# Designing a minibinder against a bacterial YCII-related protein

The surface covered by this binder centres on a helical stretch of a bacterial YCII-related domain-containing protein. Hydrophobic and charged side chains lie side by side there, with aromatic residues on nearby loops.

Target sequence: MPFCHVAITAAPDYLTRRAQHRDAHLARLMALRASGFVVGGGPAPDGKTADIFYRVPDPPDIARVVEEDPYFKGGVWTAYTPAVFDQFLEPWRQPPLVIDGSRAATIVEGRAADADMADFALVEARGAGRLLFGGFFPGGRTLAVMASADAAEAVGGLAETGFWEGQSLTARPWLYVL

Starting binder: QFFGSGELSEDDLIFLSEIIAALEEYLEENPDSASKMMLNFVRRLILVLPKMPKEDIIEIISKMFPDDEAFQEILERQ

Co-folded model of the target and the binder:
Amino acid sequence: MPFCHVAITAAPDYLTRRAQHRDAHLARLMALRASGFVVGGGPAPDGKTADIFYRVPDPPDIARVVEEDPYFKGGVWTAYTPAVFDQFLEPWRQPPLVIDGSRAATIVEGRAADADMADFALVEARGAGRLLFGGFFPGGRTLAVMASADAAEAVGGLAETGFWEGQSLTARPWLYVL
Amino acid sequence: QFFGSGELSEDDLIFLSEIIAALEEYLEENPDSASKMMLNFVRRLILVLPKMPKEDIIEIISKMFPDDEAFQEILERQ
């Protein structure tokens, strides 16, 4: 059951472009989530990038799923990069839609030094409420959506285990819309 | 507090206490096969287990201790 991360680049004038497409965009994402095809999504606080997590049974369909979005059709999204997870830990709950920026999180990325122990650490983090969802791409590259909006806290929760390669863990702010 | 706010059954409380006790015994035995990082992770795990959903506890224990008779006996009763 393939899960896909899509990193999205927004147009420089995305605020102007999104006004007429936003309702349709959000309605579509909520419908896709209700059908099990979207796991989560949201932008960076500066709006220049977004990250959407899809469940797509056939990975070649990722391009169609992204390009059918009203934001892509409307030029709000100008580029995207898909990557298929090798292993993915789903969120336990689907949270309510929050579009006012109040539900901030951190995306932490890195490279596992000990793949088995890093897997255990992500399961522990999800169970403890520190990981919302995330996983591993081929070759041990990690993407973890951490509940804390504090980058040092989010990185520290993984770094202190010793299971990621030193200095590989990086953080970027993210708004957890759905 | 406990994740998944519903009432825990008596069986779930027994399960949790048995897993904690087995992990504490693992730490006390300090087996030659366990790295310092593994032991530190187990100490951390014990502290968070009461907050974890049962499904996560089952997943992590089955992955960490796939051939350990004590852990597998506990898991089989679930």
């Amino acid at each position: 059951m393939p899960f896909c991360h899509v990193a999205i680049t927004a147009a420089p004038d995305y605020l102007t472009r999104r006004a007429q497409h936003r309702d349709a965009h959000l309605a579509r994402l909520m419908a896709l989530r209700a059908s099990g095809f979207v796991v989560g999504g949201g932008p960076a606080p500066d709006g220049k990038t977004a990250d959407i997590f899809y469940r797509v049974p056939d990975p070649p369909d990722i391009a169609r799923v992204v390009e059918e979005d009203p934001y892509f059709k409307g030029g709000v999204w100008t580029a995207y990069t898909p990557a298929v997870f090798d292993q993915f830990l789903e969120p336990w709950r689907q949270p309510p839609l929050v579009i006012d920026g109040s539900r901030a999180a951190t995306i932490v990325e890195g490279r596992a030094a000990d793949a088995d122990m890093a897997d255990f650490a992500l399961v522990e983090a999800r169970g403890a409420g520190r990981l919302l969802f995330g996983g591993f791409f081929p070759g041990g590259r990690t993407l973890a959506v951490m509940a804390s909006a504090d980058a040092a806290e989010a990185v520290g929760g993984l770094a202190e285990t010793g299971f990621w390669e030193g200095q590989s863990l990086t953080a970027r702010p993210w708004l957890y819309v759905l | 507090q406990f994740f998944g706010s519903g009432e825990l059954s008596e069986d779930d409380l027994i399960f949790l206490s048995e897993i904690i006790a087995a992990l504490e015994e693992y730490l006390e035995e300090n087996p030659d096969s366990a790295s310092k990082m593994m032991l530190n992770f187990v100490r951390r795990l014990i502290l968070v287990l009461p907050k974890m959903p049962k499904e996560d506890i089952i997943e992590i224990i089955s992955k960490m201790f796939p051939d350990d008779e004590a852990f597998q006996e506990i898991l089989e009763r679930q």

All structures and binding outcomes here come from computed predictions, not measurements.

The binder has 78 residues, so any higher number belongs to the target. From helix 2, binder F41 rests among target M117, F120, A121, E124 and F163. From helix 3, binder I60 meets target F120, V123 and E124, while D56 forms a salt bridge with target R126. Each step makes substitutions in the template, the best design so far.

## 1. Position 47

Q: What does L to E at position 47 do?

A: It is predicted to strengthen binding. Neither residue at this helix 2 position holds a contact with the target, although binder M37 gains one with target F163. Glutamate may suit a solvent-facing site better than leucine. E47 enters the template.

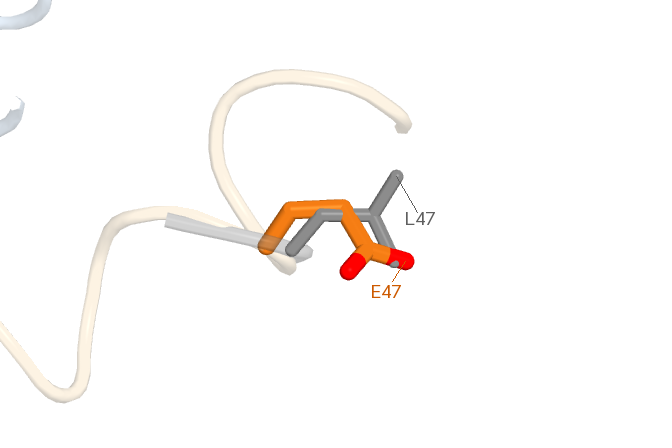
L to E at position 47, with the old side chain gray and the new one orange; target residues, otherwise blue, are too distant to appear. Dashes in these pictures mark polar contacts in a single prediction; a bond that most other predictions lack is treated as absent in the text.

## 2. Position 27

Q: How does L to V at position 27 fare?

A: It ranks far worse. Neither side chain engages the target from this helix 1 site, so contacts do not explain the drop. Valine is shorter and less suited to helices, and may unsettle the binder's fold. L27 stays.

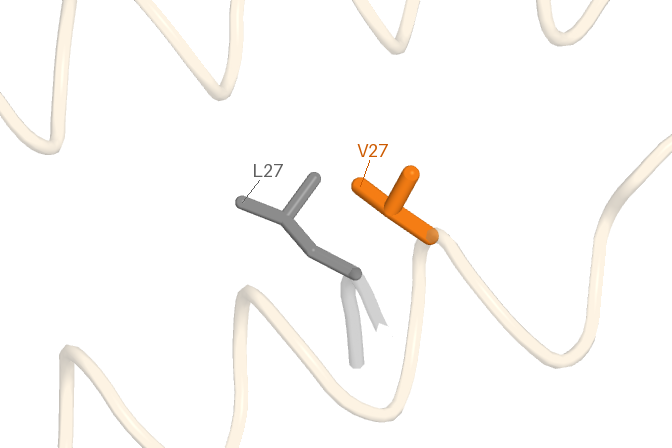
L to V at position 27, with no target residue near enough to show.

## 3. Positions 44, 53 and 60

Q: What follows from R to Q at position 44, P to R at position 53 and I to W at position 60?

A: The set is predicted to be highly damaging and is dropped. In the template, R44 forms salt bridges with target E124 and E160, P53 touches W92, and I60 sits against F120 and V123. The variant cannot be placed reliably on the target. Tryptophan might crowd the interface, but no substitution can be singled out.

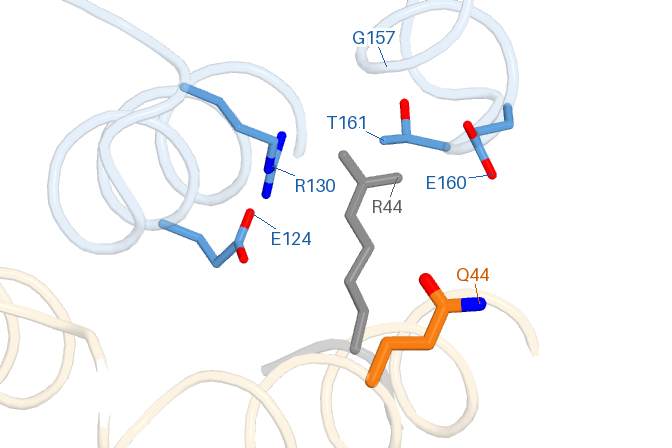
R to Q at position 44, with target E124, R130, G157, E160 and T161.

## 4. Positions 56, 70 and 76

Q: What about D to E at position 56, A to E at position 70 and E to A at position 76?

A: Together they are computed to be strongly unfavorable. E56 keeps aspartate's contacts with target V123 and R126 and also reaches W92. The other sites, on helix 4, have no lasting target contact. The contacts leave the loss unexplained, and the template stands.

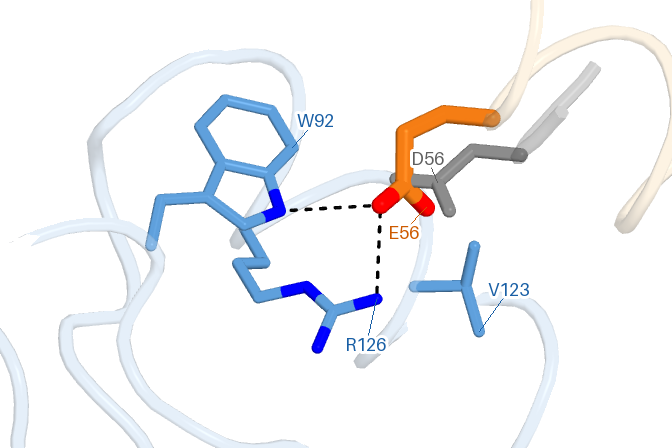
D to E at position 56, with target W92, V123 and R126.

## 5. Position 48

Q: How does V to S at position 48 compare?

A: It is predicted to weaken binding greatly. Valine on helix 2 lies against target E124, G127 and A128, whereas serine only hydrogen-bonds to E124. Binder K51 and M52 gain contacts, but those of M37 with F163, P53 with W92 and D56 with V123 disappear. In this template, the gains apparently do not repay the lost packing. V48 stays.

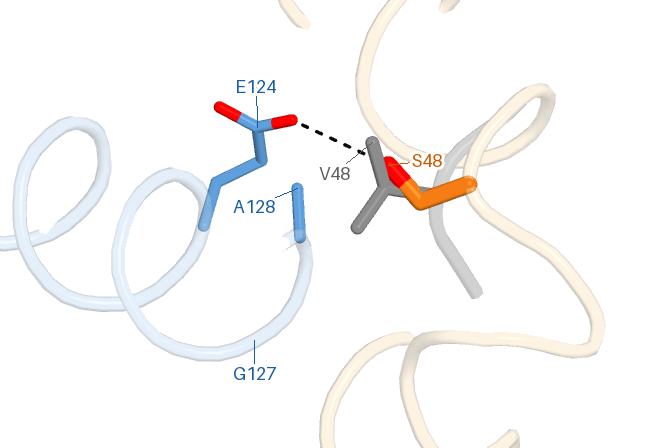
V to S at position 48, with target E124, G127 and A128.

## 6. Positions 24, 37 and 70

Q: What comes of E to Q at position 24, M to I at position 37 and A to E at position 70?

A: The design ranks far worse and is set aside. I37 keeps methionine's contact with target F163 but not G162, and binder R44 loses its hydrogen bond to the G157 backbone. Positions 24 and 70 hold no target contact, yet they may share the responsibility.

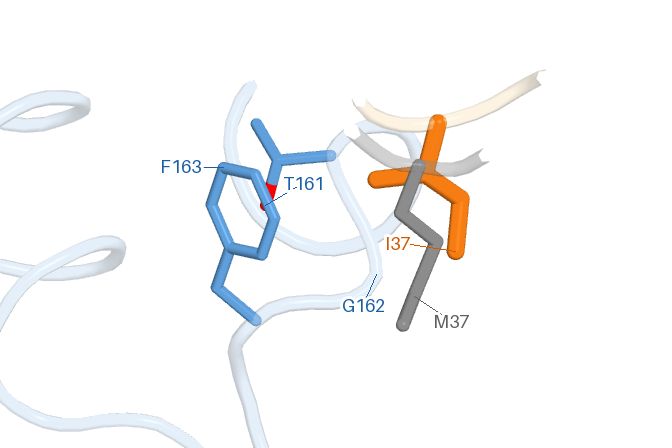
M to I at position 37, with target T161, G162 and F163.

## 7. Positions 1, 48 and 56

Q: What happens with Q to S at position 1, V to Y at position 48 and D to V at position 56?

A: Binding is predicted to weaken sharply. No dependable complex emerges, so the new contacts are unknown. Valine cannot replace the salt bridge from D56 to target R126, and tyrosine may be too large for V48's place beside G127 and A128. Q1 has no stable contact to lose. The template is unchanged.

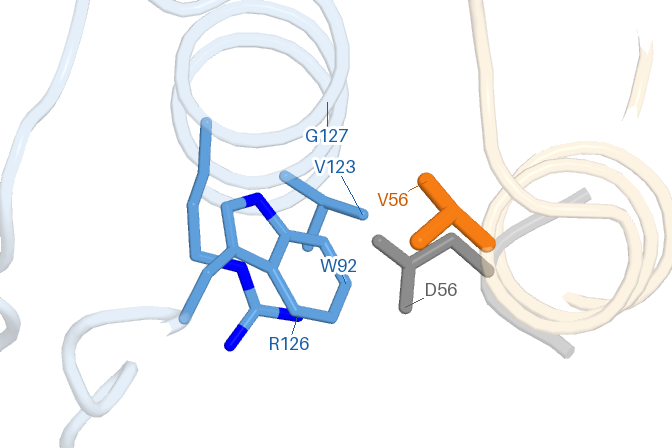
D to V at position 56, with target W92, V123, R126 and G127.

## 8. Position 53

Q: What is the effect of P to K at position 53?

A: It is computed to be favorable. Both residues lean on target W92 from the loop between helices 2 and 3, so no new contact explains the gain. Lysine may relax the loop or lie more comfortably along the aromatic ring. K53 is carried forward.

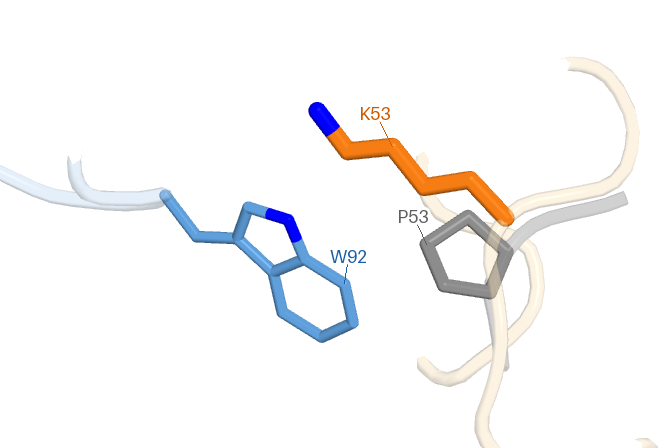
P to K at position 53, with target W92.

## 9. Position 63

Q: How does K to G at position 63 fare?

A: It is predicted to be very damaging. Lysine's long chain rests on target F120, which glycine hardly reaches, and binder E59 now sits near the similarly charged target D119. Lost packing, repulsion and a more flexible helix 3 could all contribute. K63 stays.

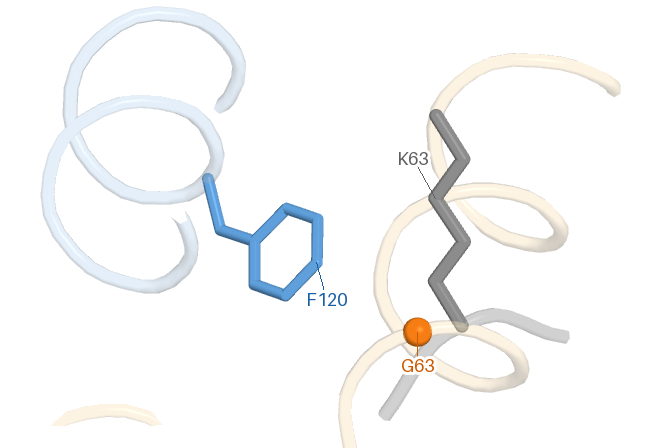
K to G at position 63, with target F120.

## 10. Position 38

Q: What does M to I at position 38 do?

A: It is predicted to be tolerated, with little change in rank. Either side chain meets target M117 from helix 2, suggesting that both supply adequate hydrophobic contact. Binder E59 again approaches D119, so that pairing alone need not be costly. The template keeps M38.

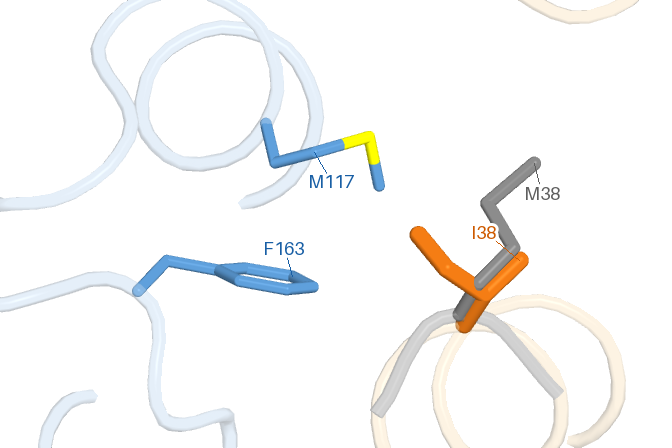
M to I at position 38, with target M117 and F163.

## 11. Position 27

Q: With K53 in the template, how does L to V at position 27 compare?

A: Again it ranks far worse, and this time the binder has no reliable placement. Since L27 holds no target contact, the repeated result suggests that it supports the fold. Leucine is retained.

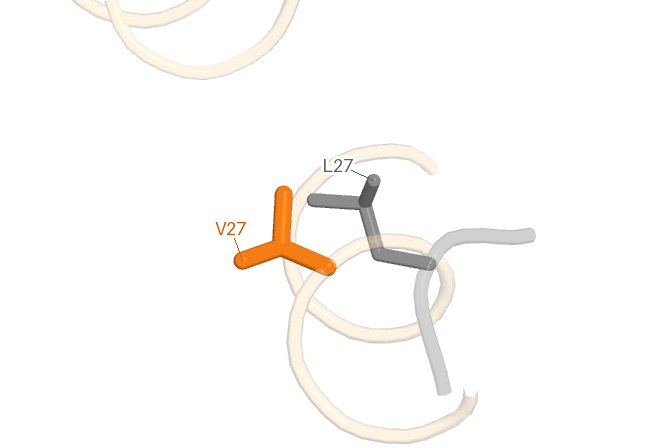
L to V at position 27, with no target residue within drawing range.

## 12. Position 51

Q: What comes of K to L at position 51?

A: It is computed to be roughly neutral. Both side chains only graze target W92 and G127 from the end of helix 2, which may be why removing the charge matters little. K51 stays.

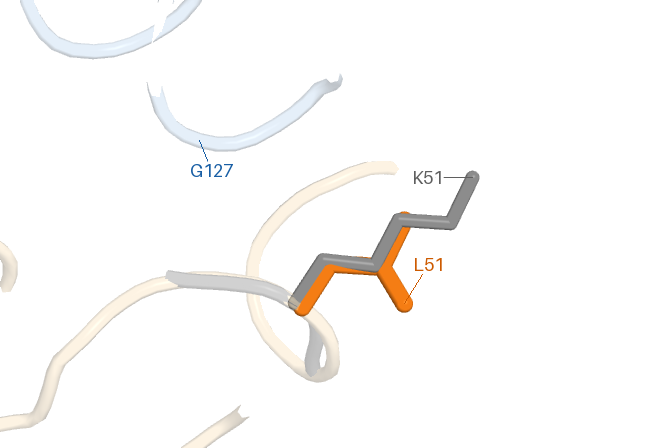
K to L at position 51, with target G127.

## 13. Positions 2, 37 and 47

Q: What about F to N at position 2, M to P at position 37 and E to P at position 47?

A: The design ranks about the same. N2 gives up faint contacts with target W92 and R93, P37 keeps F163 but loses G162, and position 47 remains unengaged. Binder E59 comes near D119. Proline often disrupts helices, yet both are accommodated in this combination. None of the substitutions is adopted.

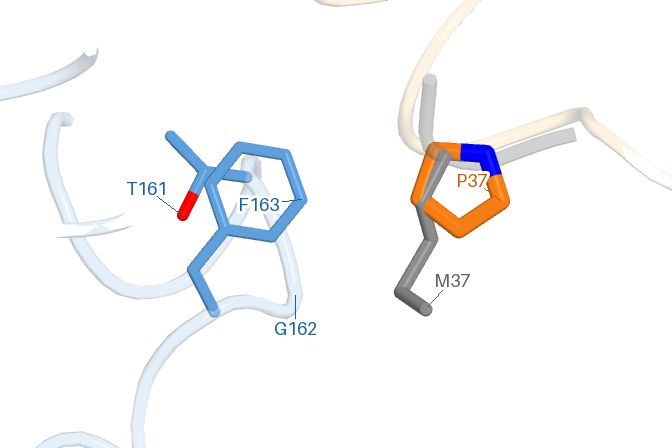
M to P at position 37, with target T161, G162 and F163.

## 14. Positions 44, 59 and 64

Q: What follows from R to S at position 44, E to Y at position 59 and M to L at position 64?

A: The combination is predicted to be advantageous and becomes the template. S44 hydrogen-bonds to target E124, giving up arginine's salt bridge there and its bond to the G157 backbone, but removing a positive charge near target R130.

On helix 3, where E59 has no stable contact, Y59 lies against target D119, F120 and V123 and hydrogen-bonds to D119. L64 keeps methionine's contact with F120 and adds M117, while binder F41 loses A121. Broader packing and less repulsion are plausible reasons for the gain, though the three contributions cannot be separated.

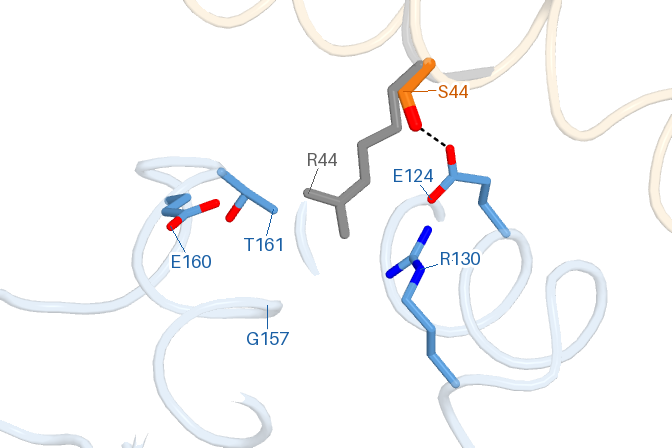
R to S at position 44, with target E124, R130, G157, E160 and T161.

## 15. Positions 45, 51 and 63

Q: What happens with L to F at position 45, K to F at position 51 and K to D at position 63?

A: The set is computed to be highly unfavorable. Contacts change too little to explain it: the backbone at 45 still hydrogen-bonds to target E124, position 51 stays marginal, and D63 still touches F120. Aspartate might be repelled by target D119, or the new rings may fit poorly. The template stands.

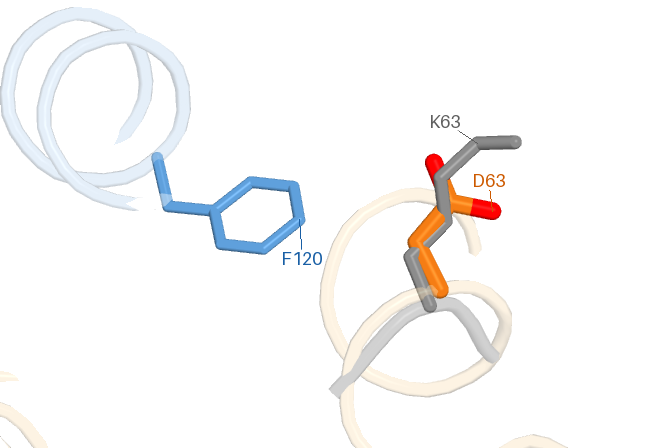
K to D at position 63, with target F120.

## 16. Positions 48, 69 and 75

Q: How do V to S at position 48, E to P at position 69 and L to I at position 75 fare?

A: They are predicted to be tolerated, ranking about level with the template, and are not kept. S48 loses valine's contacts with target G127 and A128 but both touches and hydrogen-bonds to E124. Binder L45, K51 and M52 gain contacts with E124, A128 and G127, respectively, while the helix 4 sites stay unengaged. Unlike in step 5, no contacts are lost elsewhere, so serine's cost appears to depend on the surrounding sequence.

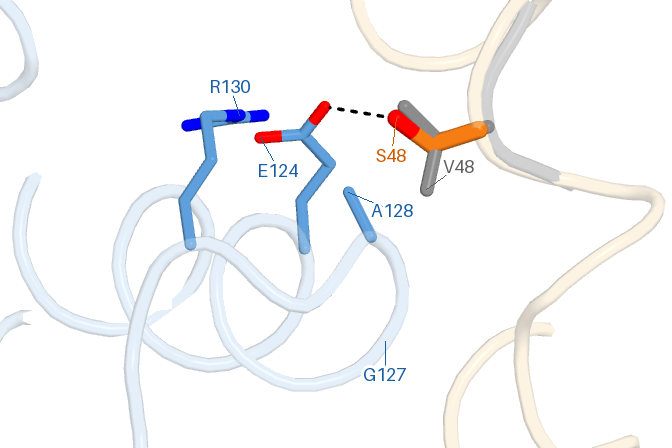
V to S at position 48, with target E124, G127, A128 and R130.

## The resulting design

The best design comes from step 14 and ranks far better than the start, with a confidently predicted interface. It carries S44, E47, K53, Y59 and L64.

Final binder: QFFGSGELSEDDLIFLSEIIAALEEYLEENPDSASKMMLNFVRSLIEVLPKMKKEDIIYIISKLFPDDEAFQEILERQ

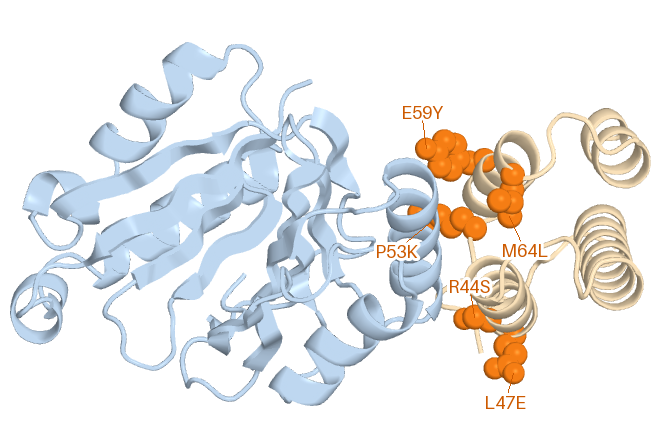
The final complex, with the target pale blue, the binder pale orange and side chains that differ from the start as orange spheres.

## What this target wants from a binder

The predictions favor hydrophobic cover over target M117, F120, V123 and F163. Binder M37, M38 and F41 supply it from helix 2, with isoleucine also tolerated at 38. Helix 3 contributes Y59, I60, L64 and the long chain of K63.

Around that patch, the favored design offers an acid at 56 for target R126, a small hydrogen-bonding residue at 44 for E124, a tyrosine hydroxyl at 59 for D119, and lysine at 53 against W92. Compact valine is the most dependable choice at 48, beside target G127 and A128. Away from the contacts, the predictions prefer glutamate to leucine at 47.

They argue against valine at 27, glycine at 63 and, depending on context, serine at 48. Bulky aromatics at 45, 48 or 60, replacement of D56 and an acid at 63 also warrant caution, although that evidence comes only from combined substitutions.